Engineer: A binder at this site has to cover nonpolar side chains while accommodating the charged ones beside them. The target is RlpA, a probable bacterial endolytic peptidoglycan transglycosylase, and the binder is a nanobody, numbered sequentially rather than by an antibody scheme.

Target: MKQPVDWSTFRQEGEASWYGPDFHGKTTANGERYNMLRLTAAHQQLPFNTLVKVTNLYNGRAATVRINDRGPFLKGRILDLSYAAAKALGANGPGVIRVQIEVVGKALPRKAALVKARPS

Starting nanobody: QVKLQESGGGLVQPGESLTLSCAVSVRTLNLLAIGWYRQAPGKQREMVASIIDGGPNYYLDSVKGRFTVSRDNTKNTVKLQMNSLKPEDTAIYYCNATEAVPTKTTDYWGQGTQVTVSS

Predicted starting complex, target first:
Amino acid sequence: MKQPVDWSTFRQEGEASWYGPDFHGKTTANGERYNMLRLTAAHQQLPFNTLVKVTNLYNGRAATVRINDRGPFLKGRILDLSYAAAKALGANGPGVIRVQIEVVGKALPRKAALVKARPS
Amino acid sequence: QVKLQESGGGLVQPGESLTLSCAVSVRTLNLLAIGWYRQAPGKQREMVASIIDGGPNYYLDSVKGRFTVSRDNTKNTVKLQMNSLKPEDTAIYYCNATEAVPTKTTDYWGQGTQVTVSS
Repeated sequence: MKQPVDWSTFRQEGEASWYGPDFHGKTTANGERYNMLRLTAAHQQLPFNTLVKVTNLYNGRAATVRINDRGPFLKGRILDLSYAAAKALGANGPGVIRVQIEVVGKALPRKAALVKARPS
Repeated sequence: QVKLQESGGGLVQPGESLTLSCAVSVRTLNLLAIGWYRQAPGKQREMVASIIDGGPNYYLDSVKGRFTVSRDNTKNTVKLQMNSLKPEDTAIYYCNATEAVPTKTTDYWGQGTQVTVSS
């Protein structure tokens, strides 16, 4: 029997890569446009707008990203980072980095927050 | 604090060229990107060309091969060379700098300069 998933204690370790520059402006799985200069990421299962602390296990640098997309769908690969997030983590050049991720909160969608926060 | 001021806009005929300049005033730290956005009437602002820290420059598909972004650090300016201008390039062009820290990114915007390509 499935129980509601409590993401608040979710932790995962695996490989992360990042979007190429040609993806800027493309629509993500949650309906946003991908902005390479924002701290966002793709994950297979975490709810959209989950805030995730990502730690680069090679250098110890960390950044917080918001989940706004789905994927990656390759074994061992757990996260695709925005360009800004990859830079914040010190990911240089082509390839992947090894990361630990942990949920640290949830952000409200900007448009949804404006509509839902001010009902009349 | 980062201040940006654009210049070089104007009215031109199709096929002509313009060079936009952005004076970048002090305290430039940890810039992730610096470059140009545009907004045409009734449309959303879009990134046109940006110098990306540690990566190749970004160009919007519709301007590739026609526009070139460059930076002159000796004069603290960022330039957009716009060649082969078309009526659809008509917009207000904004200089933008993006600063990143581990938990957020912050944008700094200029006031904008109008570019009009007659139809």

Analyst: All structures and binding effects here are model predictions, so experiments might show something different.

Engineer: Binder Leu32, in CDR1, rests against Tyr83, Ala84 and Lys87 on a target helix. True or false: Leu32→Phe binds less tightly than the starting design.

Analyst: True, it is predicted to bind less tightly. The mutant has no reliable modelled placement, so its contacts cannot explain why. The ring may simply be too bulky. Leucine stays.

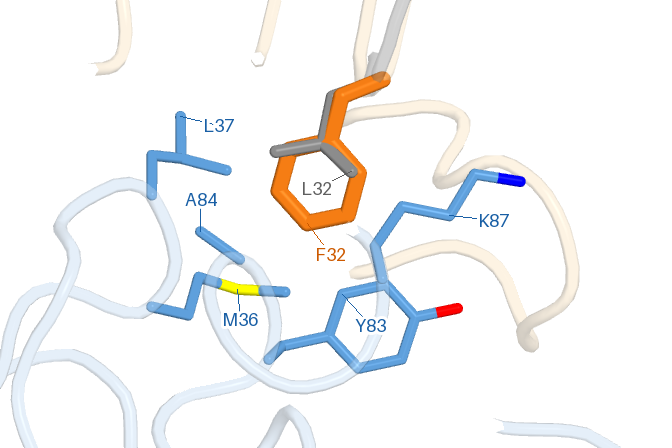
Leu32→Phe near target Tyr83, Ala84 and Lys87, with the old side chain gray, the new one orange and target residues blue. The close-ups each come from a single predicted structure, whose polar contacts are dashed; the description keeps to bonds found in a majority of the models.

Engineer: Ile52 in CDR2 touches target Met36 and Tyr83. Characterise the outcome of Ile52→Leu.

Analyst: Predicted binding improves, making this the best design so far. Leucine keeps those contacts and also reaches target Pro21. Branching farther from the backbone may fit this nonpolar patch better in the present design.

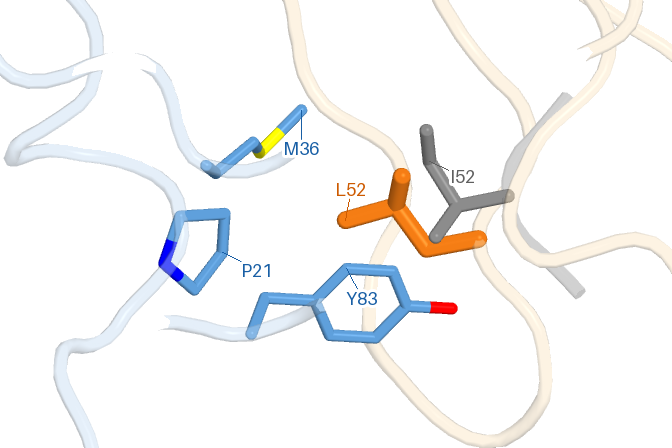
Ile52→Leu with target Pro21, Met36 and Tyr83.

Engineer: Pro56, also in CDR2, lies against target Pro21. What's the outcome of Pro56→Gly?

Analyst: No meaningful shift is predicted. Glycine makes no lasting contact with the target, which suggests the proline's contact contributes little. Proline stays.

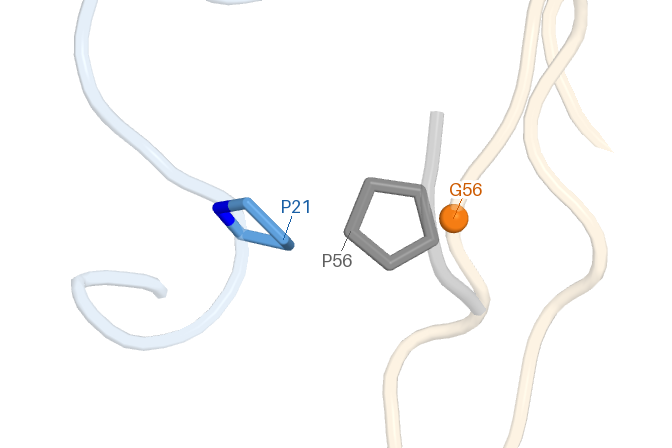
Pro56→Gly beside target Pro21.

Engineer: Pro102 in CDR3 forms a backbone-to-backbone hydrogen bond with Thr64 on a target strand. Does Pro102→Phe compromise recognition?

Analyst: No, predicted recognition is unaffected. The bond disappears and phenylalanine only grazes target Leu39 and Ala88, so that bond seems dispensable. The edit is not kept.

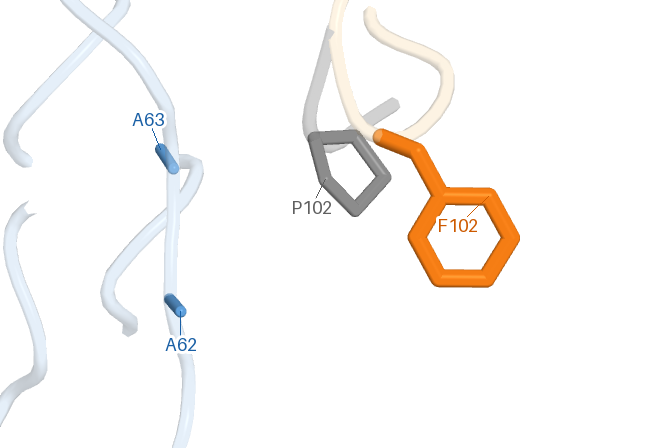
Pro102→Phe near target Ala62 and Ala63.

Engineer: Ala33 in CDR1 touches target Leu37. Is Ala33→Ile an improvement on the best design so far?

Analyst: Yes, a predicted improvement, and it is carried forward. Isoleucine spans from Leu37 to target Tyr83, Ala84 and Lys87, probably filling space that alanine leaves open. Its neighbours adjust: binder Leu32 loses its backbone hydrogen bond to Tyr83 and its packing with Tyr83 and Ala84. Binder Asn30 gains a backbone hydrogen bond to Lys87, and binder Ala100 meets Ala84.

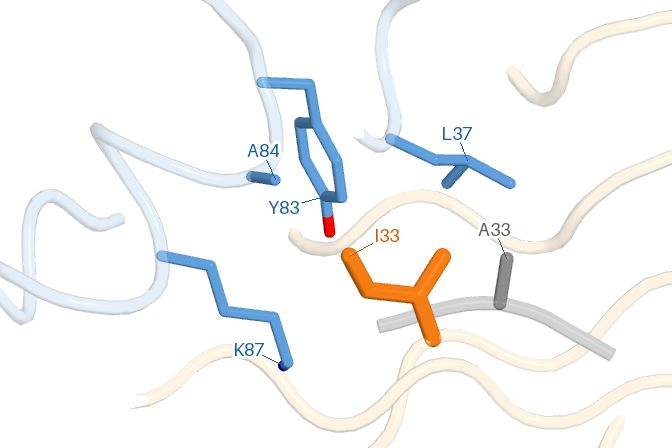
Ala33→Ile with target Leu37, Tyr83, Ala84 and Lys87.

Engineer: So Ala100, in CDR3, now touches target Ala84. True or false: Ala100→Val binds less tightly than the best design so far.

Analyst: False; it is predicted to bind more tightly, and valine is adopted. It contacts target Ala88 as well as Ala84, although binder Asn30 loses its bond to Lys87. Those small alanines plausibly leave room on the helix for a somewhat larger nonpolar partner.

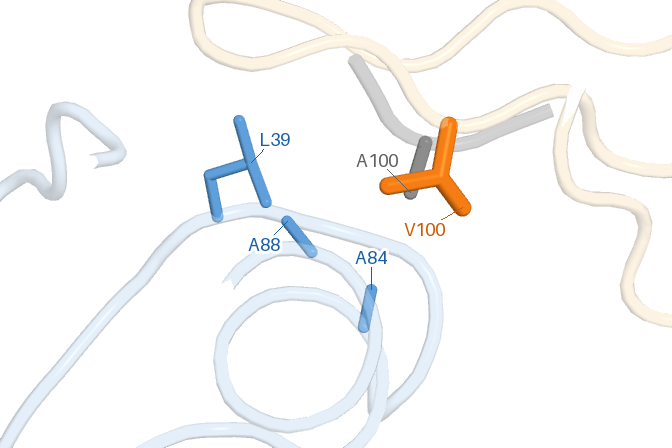
Ala100→Val with target Leu39, Ala84 and Ala88.

Engineer: Tyr58 in CDR2 covers target Pro21, His24 and Met36. Characterise the outcome of Tyr58→Thr.

Analyst: Predicted binding is impaired, so tyrosine stays. Threonine still touches Pro21 and Met36 and hydrogen-bonds to the Pro21 backbone, but loses His24. Elsewhere, binder Ser50 meets Met36, binder Asp53 packs against target Lys87, and binder Asp61 forms a salt bridge with target Lys26. These additions apparently cannot replace the broad surface of the aromatic ring.

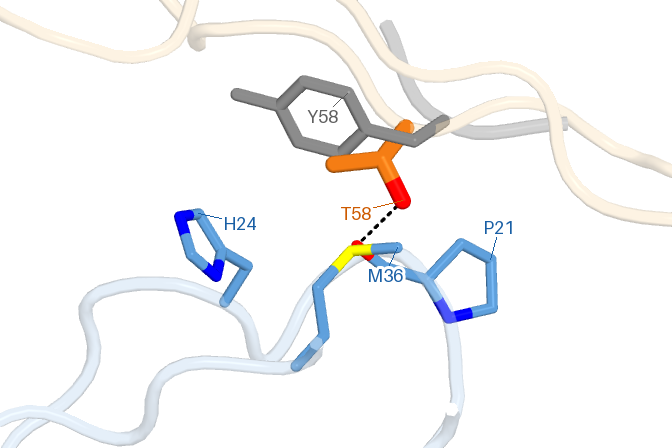
Tyr58→Thr with target Pro21, His24 and Met36.

Engineer: Binder Ile33 sits against target Leu37, Tyr83, Ala84 and Lys87. What's the outcome of Ile33→Phe?

Analyst: No meaningful shift in predicted binding. Phenylalanine keeps Leu37, Tyr83 and Lys87 but misses Ala84. Binder Val100 loses Ala84 and Ala88, and binder Thr105 loses its hydrogen bond to the Leu37 backbone. The ring's larger nonpolar surface may offset what it displaces. Isoleucine remains.

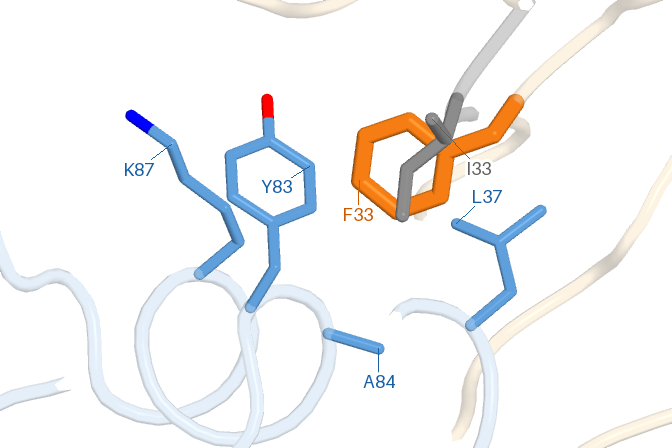
Ile33→Phe with target Leu37, Tyr83, Ala84 and Lys87.

Engineer: In the best design so far, binder Pro56 only brushes target Pro21. Does Pro56→Gly compromise recognition in this setting?

Analyst: No, recognition is again predicted to be unaffected. Glycine is just as marginal against Pro21, and binder Val100 slips off target Ala84 at no evident cost. Position 56 looks peripheral, and proline stays.

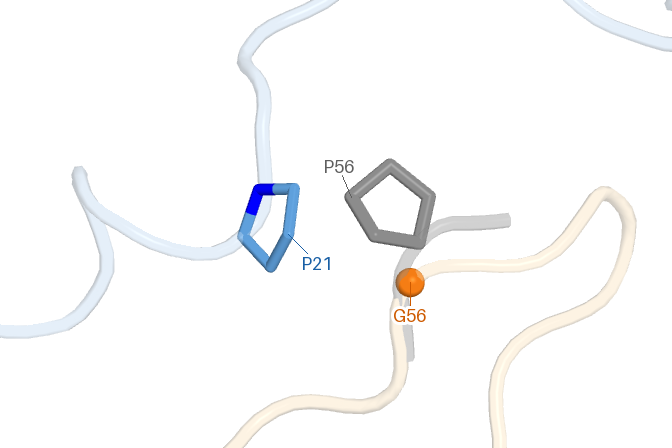
Pro56→Gly next to target Pro21.

Engineer: Leu31 in CDR1 makes only glancing contact with target Lys87 and Ala88. Is Leu31→His an improvement on the best design so far?

Analyst: No, the predictions are roughly equal. Histidine just skims Lys87, while binder Asn30 regains its backbone hydrogen bond to that lysine. Position 31 is probably too far out on the rim for this swap to matter. Leucine is retained.

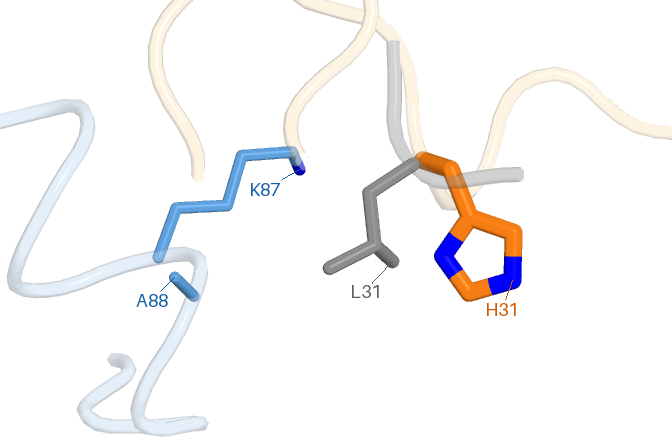
Leu31→His near target Lys87 and Ala88.

Engineer: Asp107 in CDR3 forms a salt bridge with target Arg38. True or false: Asp107→Tyr binds less tightly than the best design so far.

Analyst: False; predicted binding is roughly equal. Tyrosine hydrogen-bonds to target Asn35 and lies against Leu37 and Arg38, while binder Thr105 adds a backbone hydrogen bond to Arg38. Packing and hydrogen bonding seem to make up for the lost charge pair. Aspartate stays.

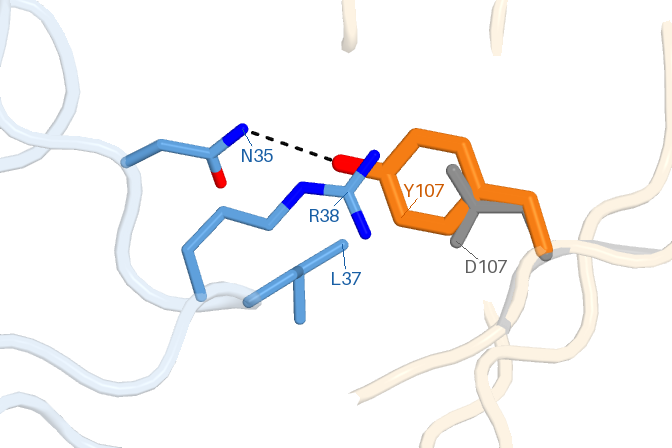
Asp107→Tyr with target Asn35, Leu37 and Arg38.

Engineer: Binder Leu52 touches target Pro21, Met36 and Tyr83. Characterise the outcome of Leu52→Met.

Analyst: Predicted binding is unchanged. Methionine reaches the same residues, so a flexible nonpolar chain of similar size appears to serve equally well. Leucine remains.

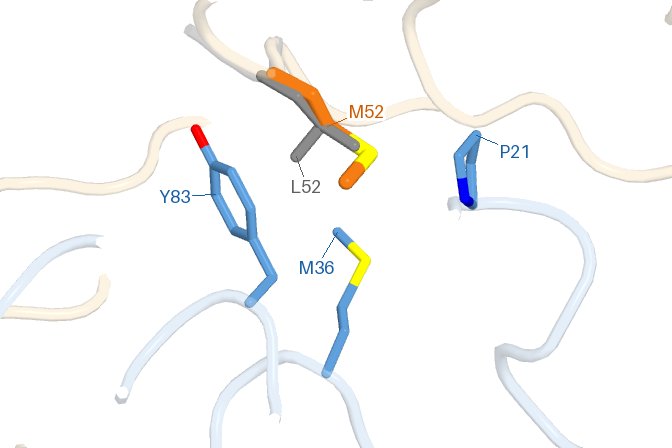
Leu52→Met with target Pro21, Met36 and Tyr83.

Engineer: Asp53 in CDR2 has a backbone hydrogen bond with target Tyr83 and a salt bridge with Lys87. What's the outcome of Asp53→Asn?

Analyst: No meaningful shift is predicted. Asparagine keeps the hydrogen bond but gives up the salt bridge, and binder Val100 loses target Ala84. Surface charge pairs often yield little because water already stabilises both partners, which may apply here. Aspartate is kept.

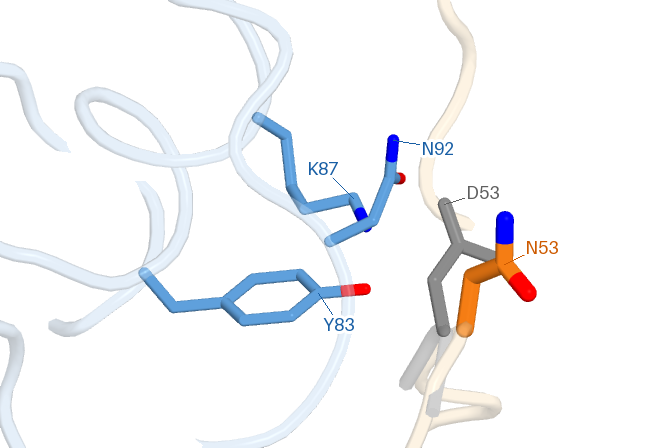
Asp53→Asn with target Tyr83, Lys87 and Asn92.

Engineer: Asn96, at the base of CDR3, hardly reaches target Leu37. Does Asn96→Lys compromise recognition?

Analyst: No, modelled recognition is unaffected, even though lysine puts a positive charge near target Arg38. Its flexible chain may let water screen the repulsion, but the contacts don't settle that. Asparagine stays.

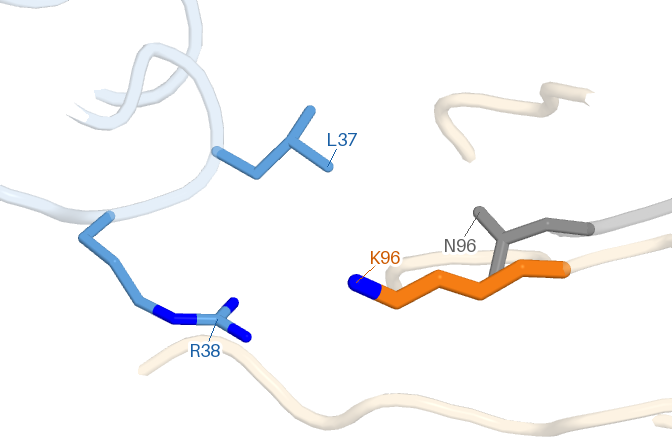
Asn96→Lys near target Leu37 and Arg38.

Engineer: Leu52→Ile restores the starting residue where leucine touches target Pro21, Met36 and Tyr83. Is it an improvement on the best design so far?

Analyst: No, it is predicted to be roughly equal. Isoleucine loses Pro21, and binder Tyr58 loses target Met36. Leucine's earlier advantage does not show now that Ile33 and Val100 are present, so it may depend on the rest of the interface. The contacts don't reveal why. Leucine stays.

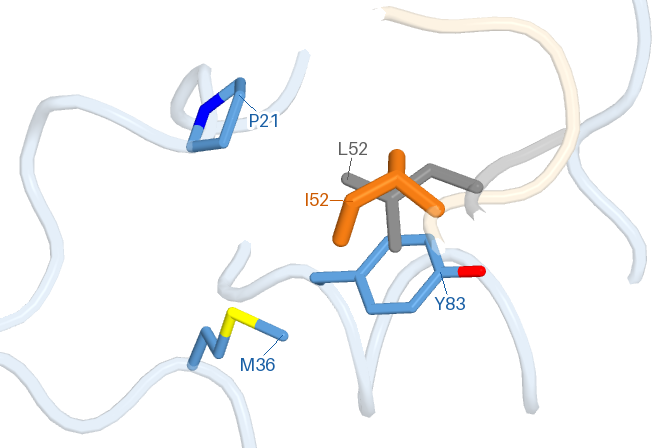
Leu52→Ile with target Pro21, Met36 and Tyr83.

Engineer: Binder Ile33 links target Leu37 with Tyr83, Ala84 and Lys87. True or false: Ile33→Glu binds less tightly than the best design so far.

Analyst: True, it is predicted to bind far less tightly. Glutamate touches only Leu37 and forms no salt bridge with Lys87. Binder Leu32 moves onto Leu37 and Tyr83 and recovers its backbone hydrogen bond to Tyr83, while binder Val100 loses Ala84. The likely cost is an unpaired charge, partly stripped of water, in a spot that suits isoleucine or phenylalanine. The edit is rejected.

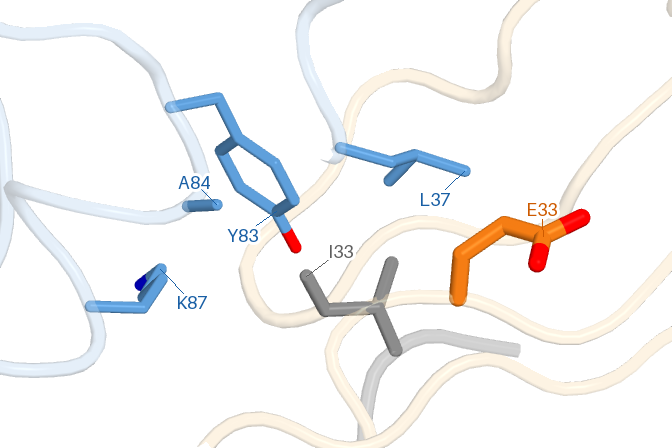
Ile33→Glu with target Leu37, Tyr83, Ala84 and Lys87.

Engineer: Which design comes out best overall?

Analyst: The one carrying Ala33→Ile/Ile52→Leu/Ala100→Val. It is predicted to bind far better than the starting nanobody, and its interface is modelled with confidence.

Final nanobody: QVKLQESGGGLVQPGESLTLSCAVSVRTLNLLIIGWYRQAPGKQREMVASILDGGPNYYLDSVKGRFTVSRDNTKNTVKLQMNSLKPEDTAIYYCNATEVVPTKTTDYWGQGTQVTVSS

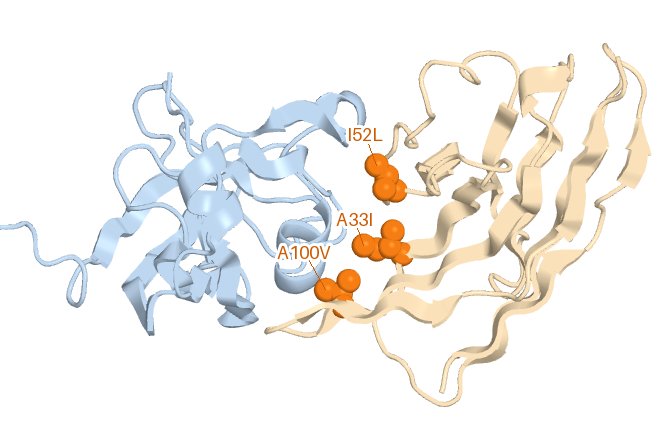
The whole final complex, with the target pale blue, the binder pale orange and side chains that differ from the start as orange spheres.

Engineer: What does this target want from a binder?

Analyst: The predictions favor well-fitted nonpolar coverage. Binder position 33 needs a substantial hydrophobic side chain, isoleucine or equally phenylalanine, between target Leu37 and the helix bearing Tyr83 and Lys87. Valine is favored over alanine at 100, facing target Ala84 and Ala88. Position 52 takes leucine, methionine or, in the final setting, isoleucine against target Met36 and Tyr83. Tyrosine is favored at 58, over target Pro21, His24 and Met36.

Binder Met47 and Thr98 add packing around target Leu37, Thr105 hydrogen-bonds to Leu37 and Arg38, and Lys64 pairs with target Asp22, though no mutant tests these positions. The salt bridges from binder 53 and 107 are individually replaceable, and positions 31, 56, 96 and 102 tolerate the edits tried. The predictions argue against phenylalanine at 32, shrinking Tyr58 to threonine and, most strongly, a negative charge at 33.